Interviewer: How does a nanobody grip a patch of strands and loops where greasy leucine, methionine and phenylalanine side chains lie among charged ones?

Designer: It has to cover the nonpolar surface without stranding charges or backbone groups that would otherwise bond to water. That is the problem on the sporulation protein YqfC from Halobacillus. All the structures and binding effects here come from computation rather than experiment.

Interviewer: The target sequence is: MSKWQNQLRNWVSQYFDLPADVMLDLPRITTIGSLHAYVENCTGLLHFSDQEVRIQYRRGELSIKGKDLRIKMMLKEELLLEGELQSIDFKELKEGGVE

The starting nanobody, numbered sequentially rather than by an antibody scheme, is: QVQLVESGGGLVQAGGSLRLSCAASGRTFSIDIMGWFRQAPGKEREIVGAILLRGGVPYYADSVRGRVTISRDYAQNTVYLQMNSLKPEDTAVYYCAATSLRSGGRFYEAEGYDYWGQGTQVTVSS

Folding the sequences together gives this model.
């Protein structure tokens, strides 16, 4: 990780009053227009179709909706999606019952 | 229920290749991801790789990246693990596993898988 990236992360944590370990619990999504989404800090893949990808992160889930969605690359805590992206929705994970 | 049967294990010289197969039967339409795990003597079970069945998207552990390929045969409900450039460190019991996305979540951990085969021994001699 570059020195510049560490400095930016520290500034974000200070400006938003967030501890550094909370910042690692948040998903990081980088898009190239509506064609690609690179998702980091995810902990699981909950659903995958050509219209919706739902991704778990530590504090909730992320729903990416669109058309002709494809996963191009899958790593432990990273996904690269392609397709026609239409929306990105965040939902906080609620404890619905015993695990 | 889903039953998994591994085959293709055996003894191979270092630098050689081996292809493992995992045949799935039963209610296989509910399976979203299949994985290969291995357990060497005295070590914990670790992921070798996995394949997301929709789209055939593979994942490979760093320790084997570039030396293994996971593929599937859609007609036969079979997943293959092709291993090349084998090293003595690859000696282990290799397991096939399967799960749905809703029940697993973490495809790179053994705890994320509902169904397991009995395992097949791979021994790489120096």
């Amino acid at each position: 990780m570059s020195k510049w990236q560490n400095q930016l992360r520290n500034w974000v944590s200070q400006y938003f009053d967030l501890p550094a370990d909370v910042m690692l619990d948040l998903p990081r999504i980088t898009t190239i227009g509506s064609l690609h989404a690179y998702v980091e800090n995810c902990t699981g893949l909950l659903h995958f179709s050509d219209q919706e990808v739902r991704i778990q992160y530590r504090r909730g889930e992320l729903s990416i909706k669109g058309k002709d969605l494809r996963i191009k690359m899958m790593l432990k805590e990273e996904l690269l999606l392609e397709g026609e992206l239409q929306s990105i929705d965040f939902k906080e994970l609620k404890e619905g019952g015993v695990e | 229920q889903v039953q998994l049967v591994e085959s293709g294990g055996g003894l191979v010289q270092a630098g050689g290749s081996l292809r493992l197969s995992c045949a799935a039967s039963g209610r296989t339409f509910s399976i979203d991801i299949m994985g290969w795990f291995r357990q060497a003597p005295g070590k914990e079970r670790e992921i070798v790789g996995a394949i997301l069945l929709r789209g055939g998207v593979p994942y490979y552990a760093d320790s084997v990246r570039g030396r293994v390929t996971i593929s599937r045969d859609y007609a036969q409900n079979t997943v293959y693990l092709q291993m090349n450039s084998l090293k003595p460190e690859d000696t282990a019991v290799y397991y096939c596993a399967a799960t749905s996305l809703r029940s697993g979540g973490r495809f790179y951990e053994a705890e994320g898988y509902d169904y397991w085969g009995q395992g097949t021994q791979v021994t790489v001699s120096s």

What does Y108E do in the binder's CDR3?

Designer: It is predicted to impair binding severely. Y108 lies against target K76, whereas the glutamate variant has no reliable pose. Pairing an acid with lysine sounds attractive, but the ring's broad surface probably matters more, and target E77 could repel the charge.

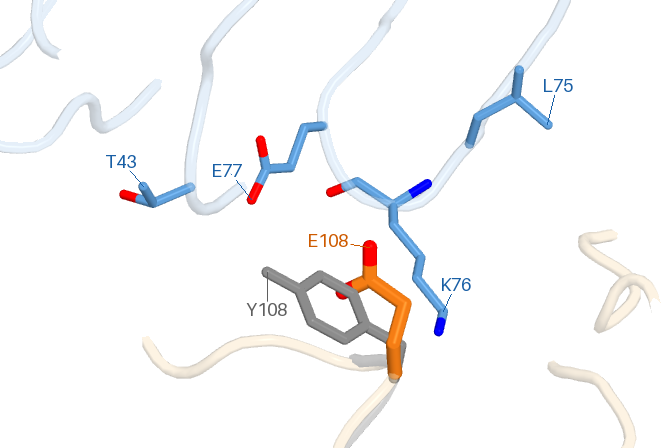
Y108E overlaid on the earlier pose near target T43, L75, K76 and E77, with the old side chain gray, the new one orange and the target blue. The close-ups each come from a single predicted structure, whose polar contacts are dashed; a bond that most other predictions lack is treated as absent in the text.

Interviewer: And A110V, further along that loop?

Designer: That ranks lower than the starting design. A110 has no stable contact with the target, yet with valine the complex cannot be placed with confidence. The contacts don't explain why.

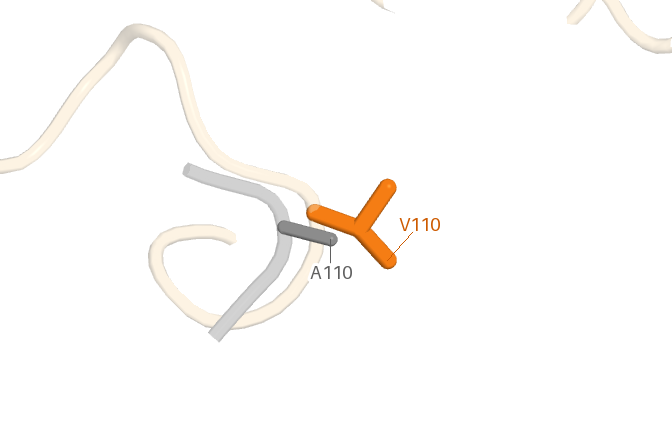
A110V, with no target residue close enough to draw.

Interviewer: What about F107L, also in CDR3?

Designer: The design ranks far lower. F107 rests on target M74, L75 and K76, and leucine leaves the pose uncertain. Both are hydrophobic, so the position seems to need a ring's size or flatness too.

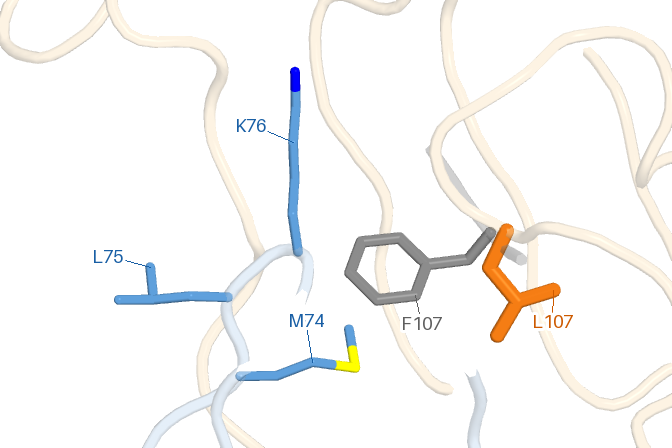
F107L overlaid on the earlier pose beside target M74, L75 and K76.

Interviewer: How does T99L fare, near the start of CDR3?

Designer: It is predicted to improve binding, and it joins the best design so far. Neither threonine nor leucine steadily touches the target. Elsewhere, binder R106 gains a hydrogen bond to the target's T43 backbone, while binder L52, Y59 and L101 lose contact with target L45, M74 and L46, respectively. Leucine may act indirectly, by changing how the loop sits.

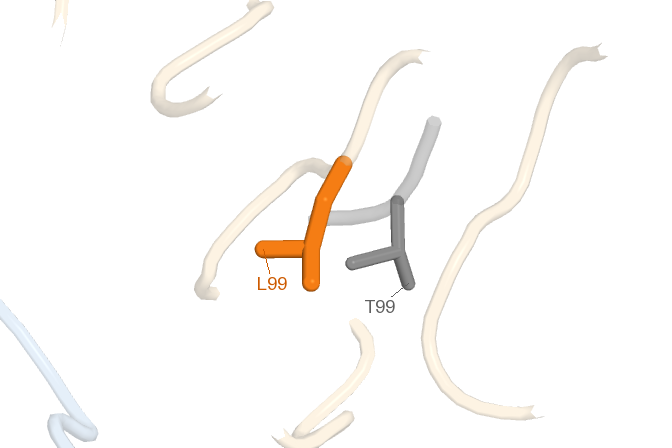
T99L, with no target residue near enough to show.

Interviewer: With L99 in place, what happens with R106K?

Designer: The ranking is essentially unchanged, so arginine stays. Lysine keeps the positive charge but only grazes target T43, giving up the backbone hydrogen bond. That bond is therefore unlikely to be the main benefit of T99L.

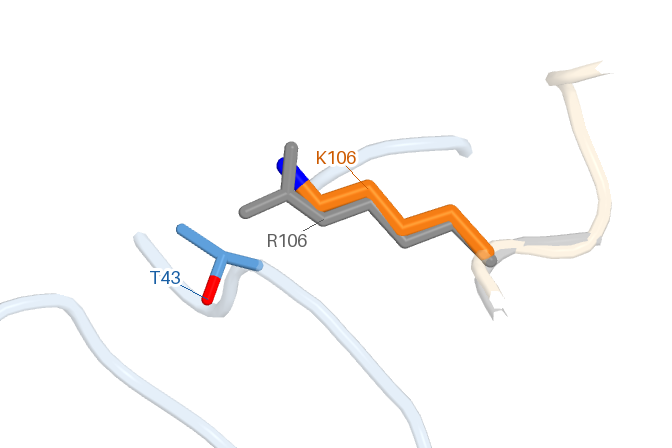
R106K beside target T43.

Interviewer: What does L52M do over in CDR2?

Designer: Predicted binding suffers badly. L52 nestles against target F48, I71 and M74, a nonpolar cluster, and methionine yields no dependable pose. Its longer, more flexible chain may fit less snugly than branched leucine.

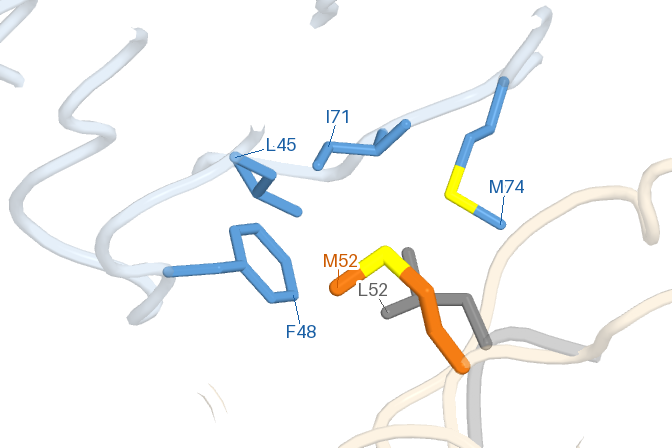
L52M among target L45, F48, I71 and M74.

Interviewer: Back in CDR3, what about F107D?

Designer: It ranks far below the best design so far. The ring that covers target M74, L75 and K76 is gone, and no convincing pose remains. Aspartate is small and costly to strip of water, which probably suits this largely greasy surface poorly.

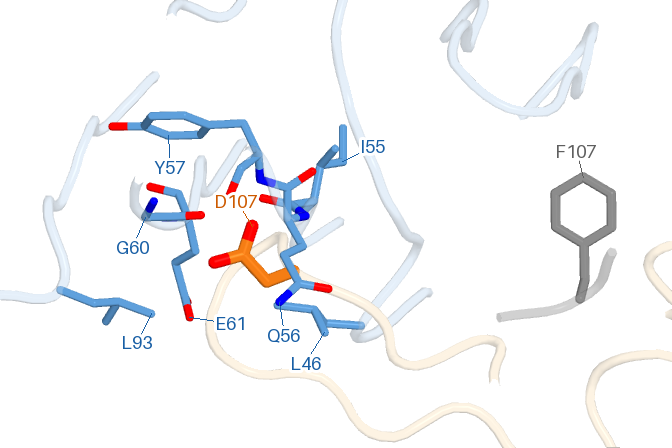
F107D overlaid on the earlier pose, with target L46, I55, Q56, Y57, G60, E61 and L93 drawn.

Interviewer: And the CDR3 mutation L101I?

Designer: It is predicted to impair binding sharply. Leucine touches target L45 and H47, while isoleucine touches L45 and L46. The two are isomers, but isoleucine branches right next to the backbone, which may strain the loop or keep it from reaching H47.

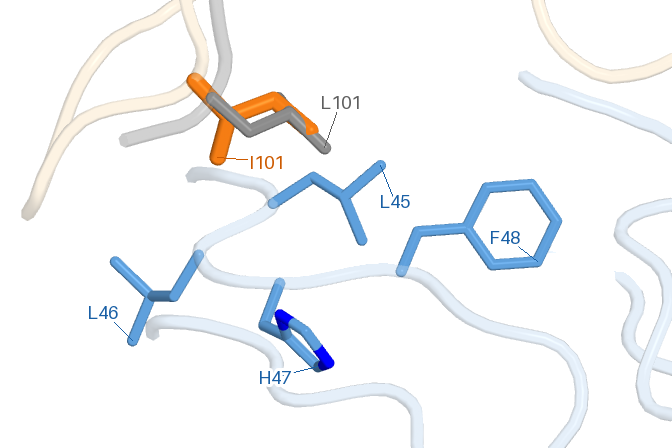
L101I beside target L45, L46, H47 and F48.

Interviewer: What comes of V57S in CDR2?

Designer: A much lower ranking. Valine sits against target I71 and M73, whereas serine makes a backbone-to-backbone hydrogen bond with K72 instead. Binder I33 picks up target M74 as L52 loses it. The new bond apparently cannot repay the lost hydrophobic contact.

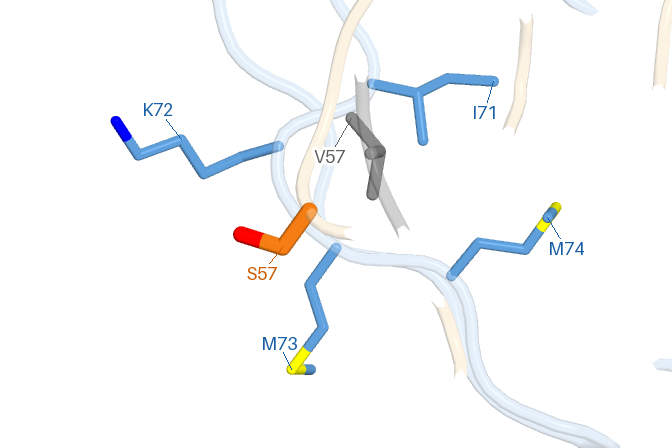
V57S near target I71, K72, M73 and M74.

Interviewer: How does F107W do?

Designer: It ranks higher and is carried forward alongside L99. Where phenylalanine covers target M74, L75 and K76, tryptophan spans G44, L45, M74 and L79 and hydrogen-bonds to the L75 backbone. Binder V57 and Y59 gain contact with M74, and L101 with L46, although R106 loses its bond to T43. The larger ring probably helps by bridging both stretches of the site, and it brings an NH that can donate a hydrogen bond.

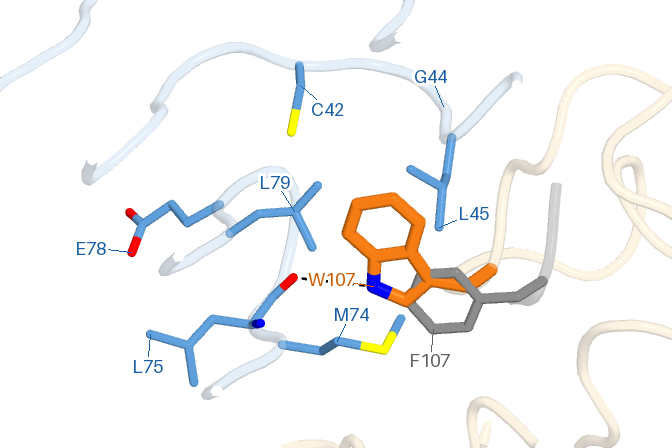
F107W among target C42, G44, L45, M74, L75, E78 and L79.

Interviewer: On that background, what about L52N?

Designer: It is predicted to impair binding heavily. Leucine's contacts with target F48, I71 and M74 give way to an unresolved pose. Asparagine is similar in outline, but those side chains offer its amide little to bond with. Taken with methionine, this suggests that both shape and nonpolar character count.

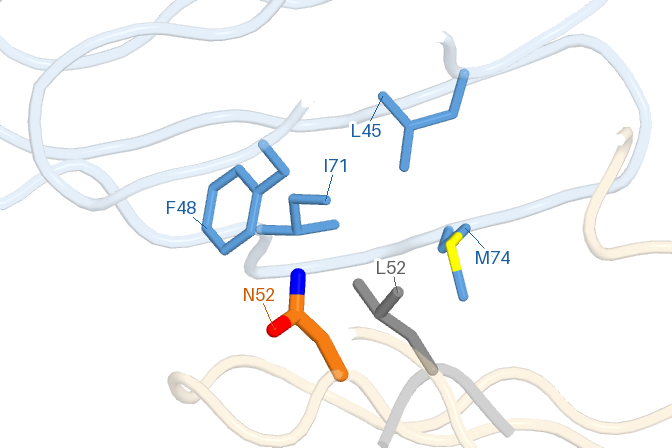
L52N among target L45, F48, I71 and M74.

Interviewer: And W107Y?

Designer: Tyrosine ranks far lower, with no trustworthy pose. It is aromatic and can donate a hydrogen bond, but its ring is smaller and its donor points elsewhere. It probably cannot reproduce tryptophan's reach across target G44, L45, M74 and L79 together with the bond to L75.

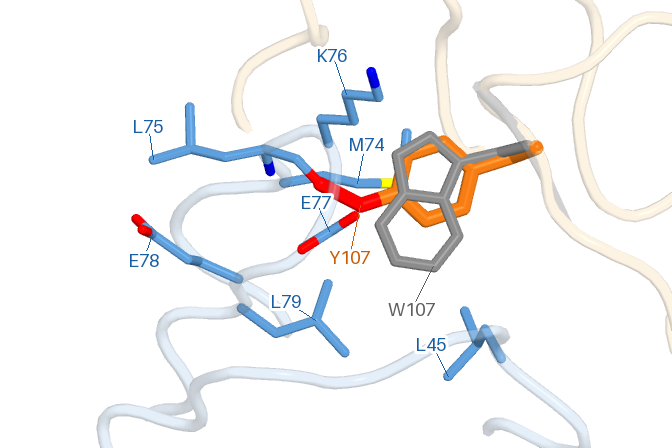
W107Y near target L45, M74, L75, K76, E77, E78 and L79.

Interviewer: What happens with L101Y?

Designer: Predicted binding is about the same, and leucine is kept. Tyrosine retains target L45, L46 and H47 and adds F48. Meanwhile binder Y108 trades its hydrogen bond to the T43 backbone for one to E77, and V57 loses M74. There seems to be room for a ring, though the gains and losses may cancel.

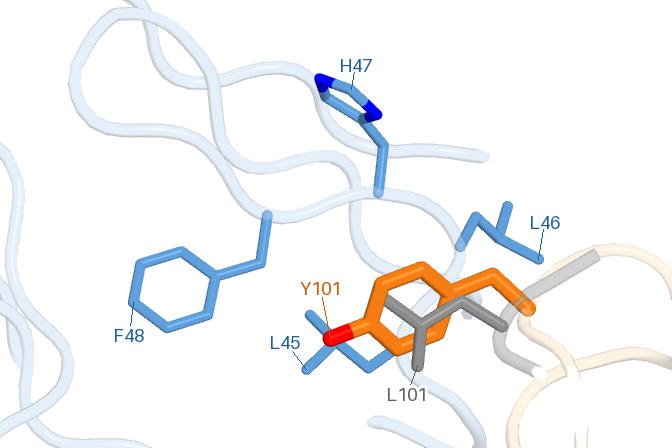
L101Y against target L45, L46, H47 and F48.

Interviewer: And L101G at the same position?

Designer: The ranking drops steeply. Glycine merely brushes target L45 and L46 and misses H47. Binder G105 loses its backbone hydrogen bond with L45, and R54 loses S49. Y108 again switches from T43 to E77, and R106 settles against T43. Without a side chain here, the strand is probably left uncovered and the loop looser.

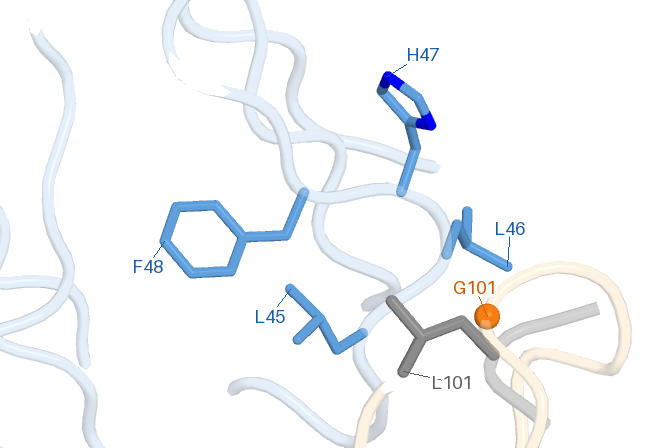
L101G beside target L45, L46, H47 and F48.

Interviewer: What does R54Y do in CDR2?

Designer: A large loss of binding is predicted. Arginine lies along target F48 and S49, and the tyrosine variant finds no well-defined pose. A rigid ring may not follow this surface as a flexible chain does. Target D50 is close and might favor a positive charge, though no salt bridge is predicted.

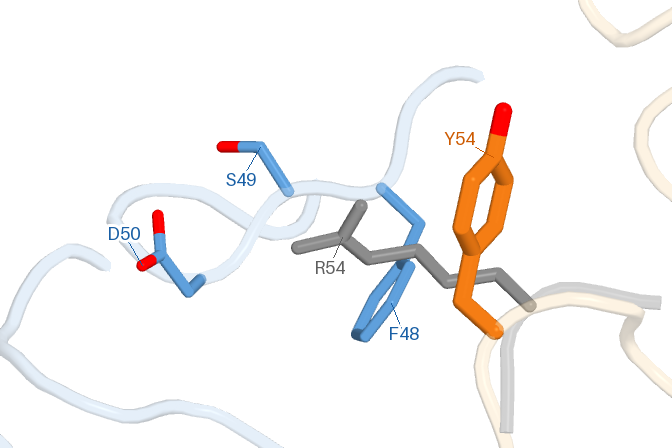
R54Y near target F48, S49 and D50.

Interviewer: And Y59S, in the same loop?

Designer: It ranks lower. Tyrosine covers target M74, L75 and K76, while serine keeps only M74, adding a hydrogen bond to its backbone. Binder V57 loses M74, and W107 gains L75 but slips off G44 and L45. The ring may both cover the target and help hold its neighbors in place.

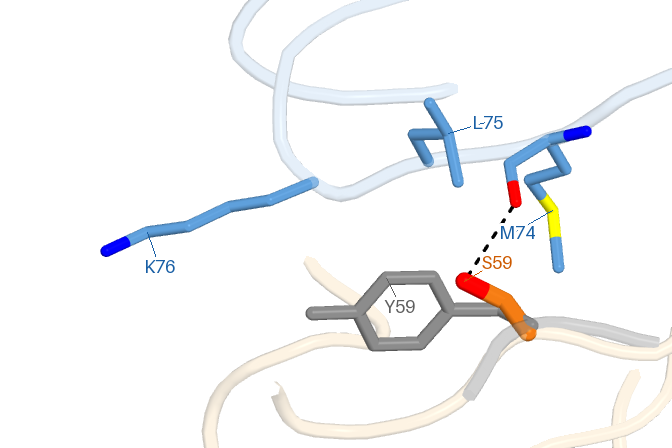
Y59S beside target M74, L75 and K76.

Interviewer: Which design comes out best overall?

Designer: The one carrying T99L and F107W. It ranks far higher than the start, though its predicted interface is only moderately confident.

Its sequence is: QVQLVESGGGLVQAGGSLRLSCAASGRTFSIDIMGWFRQAPGKEREIVGAILLRGGVPYYADSVRGRVTISRDYAQNTVYLQMNSLKPEDTAVYYCAALSLRSGGRWYEAEGYDYWGQGTQVTVSS

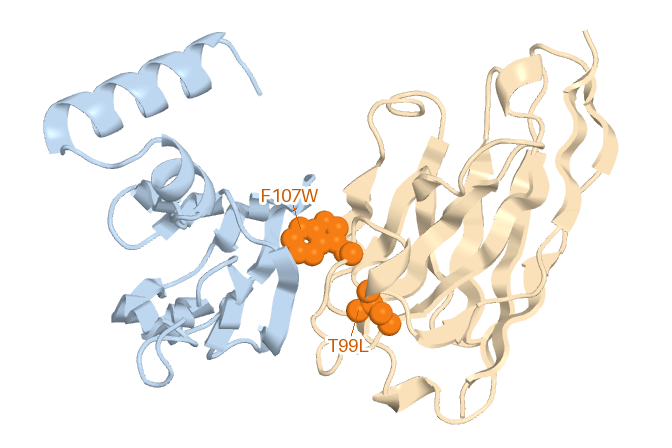
The whole final complex, with the target pale blue, the binder pale orange and the side chains that differ from the start as orange spheres.

Interviewer: So what does this target want from a binder?

Designer: The predictions favor closely fitted nonpolar cover for the target's L45 to F48 and I71 to L75. In CDR3, that means tryptophan at 107 to bridge those stretches and bond to the L75 backbone, and leucine or tyrosine at 101. Binder G105 pairs with the L45 backbone, and Y108 lies against T43, K76 and E77. In CDR2, they favor leucine at 52 and valine at 57 on the hydrophobic cluster, arginine at 54 along F48 and S49, and tyrosine at 59 over M74 to K76. Away from the target, leucine is preferred at 99 and alanine at 110, while 106 accepts arginine or lysine.

They argue against acids at 107 or 108, a ring at 54, stripping the side chain from 101, and trading hydrophobic contact for a small polar residue, even one that gains a hydrogen bond. Conservative swaps also call for caution, since methionine at 52, isoleucine at 101 and tyrosine at 107 are all predicted to impair binding severely.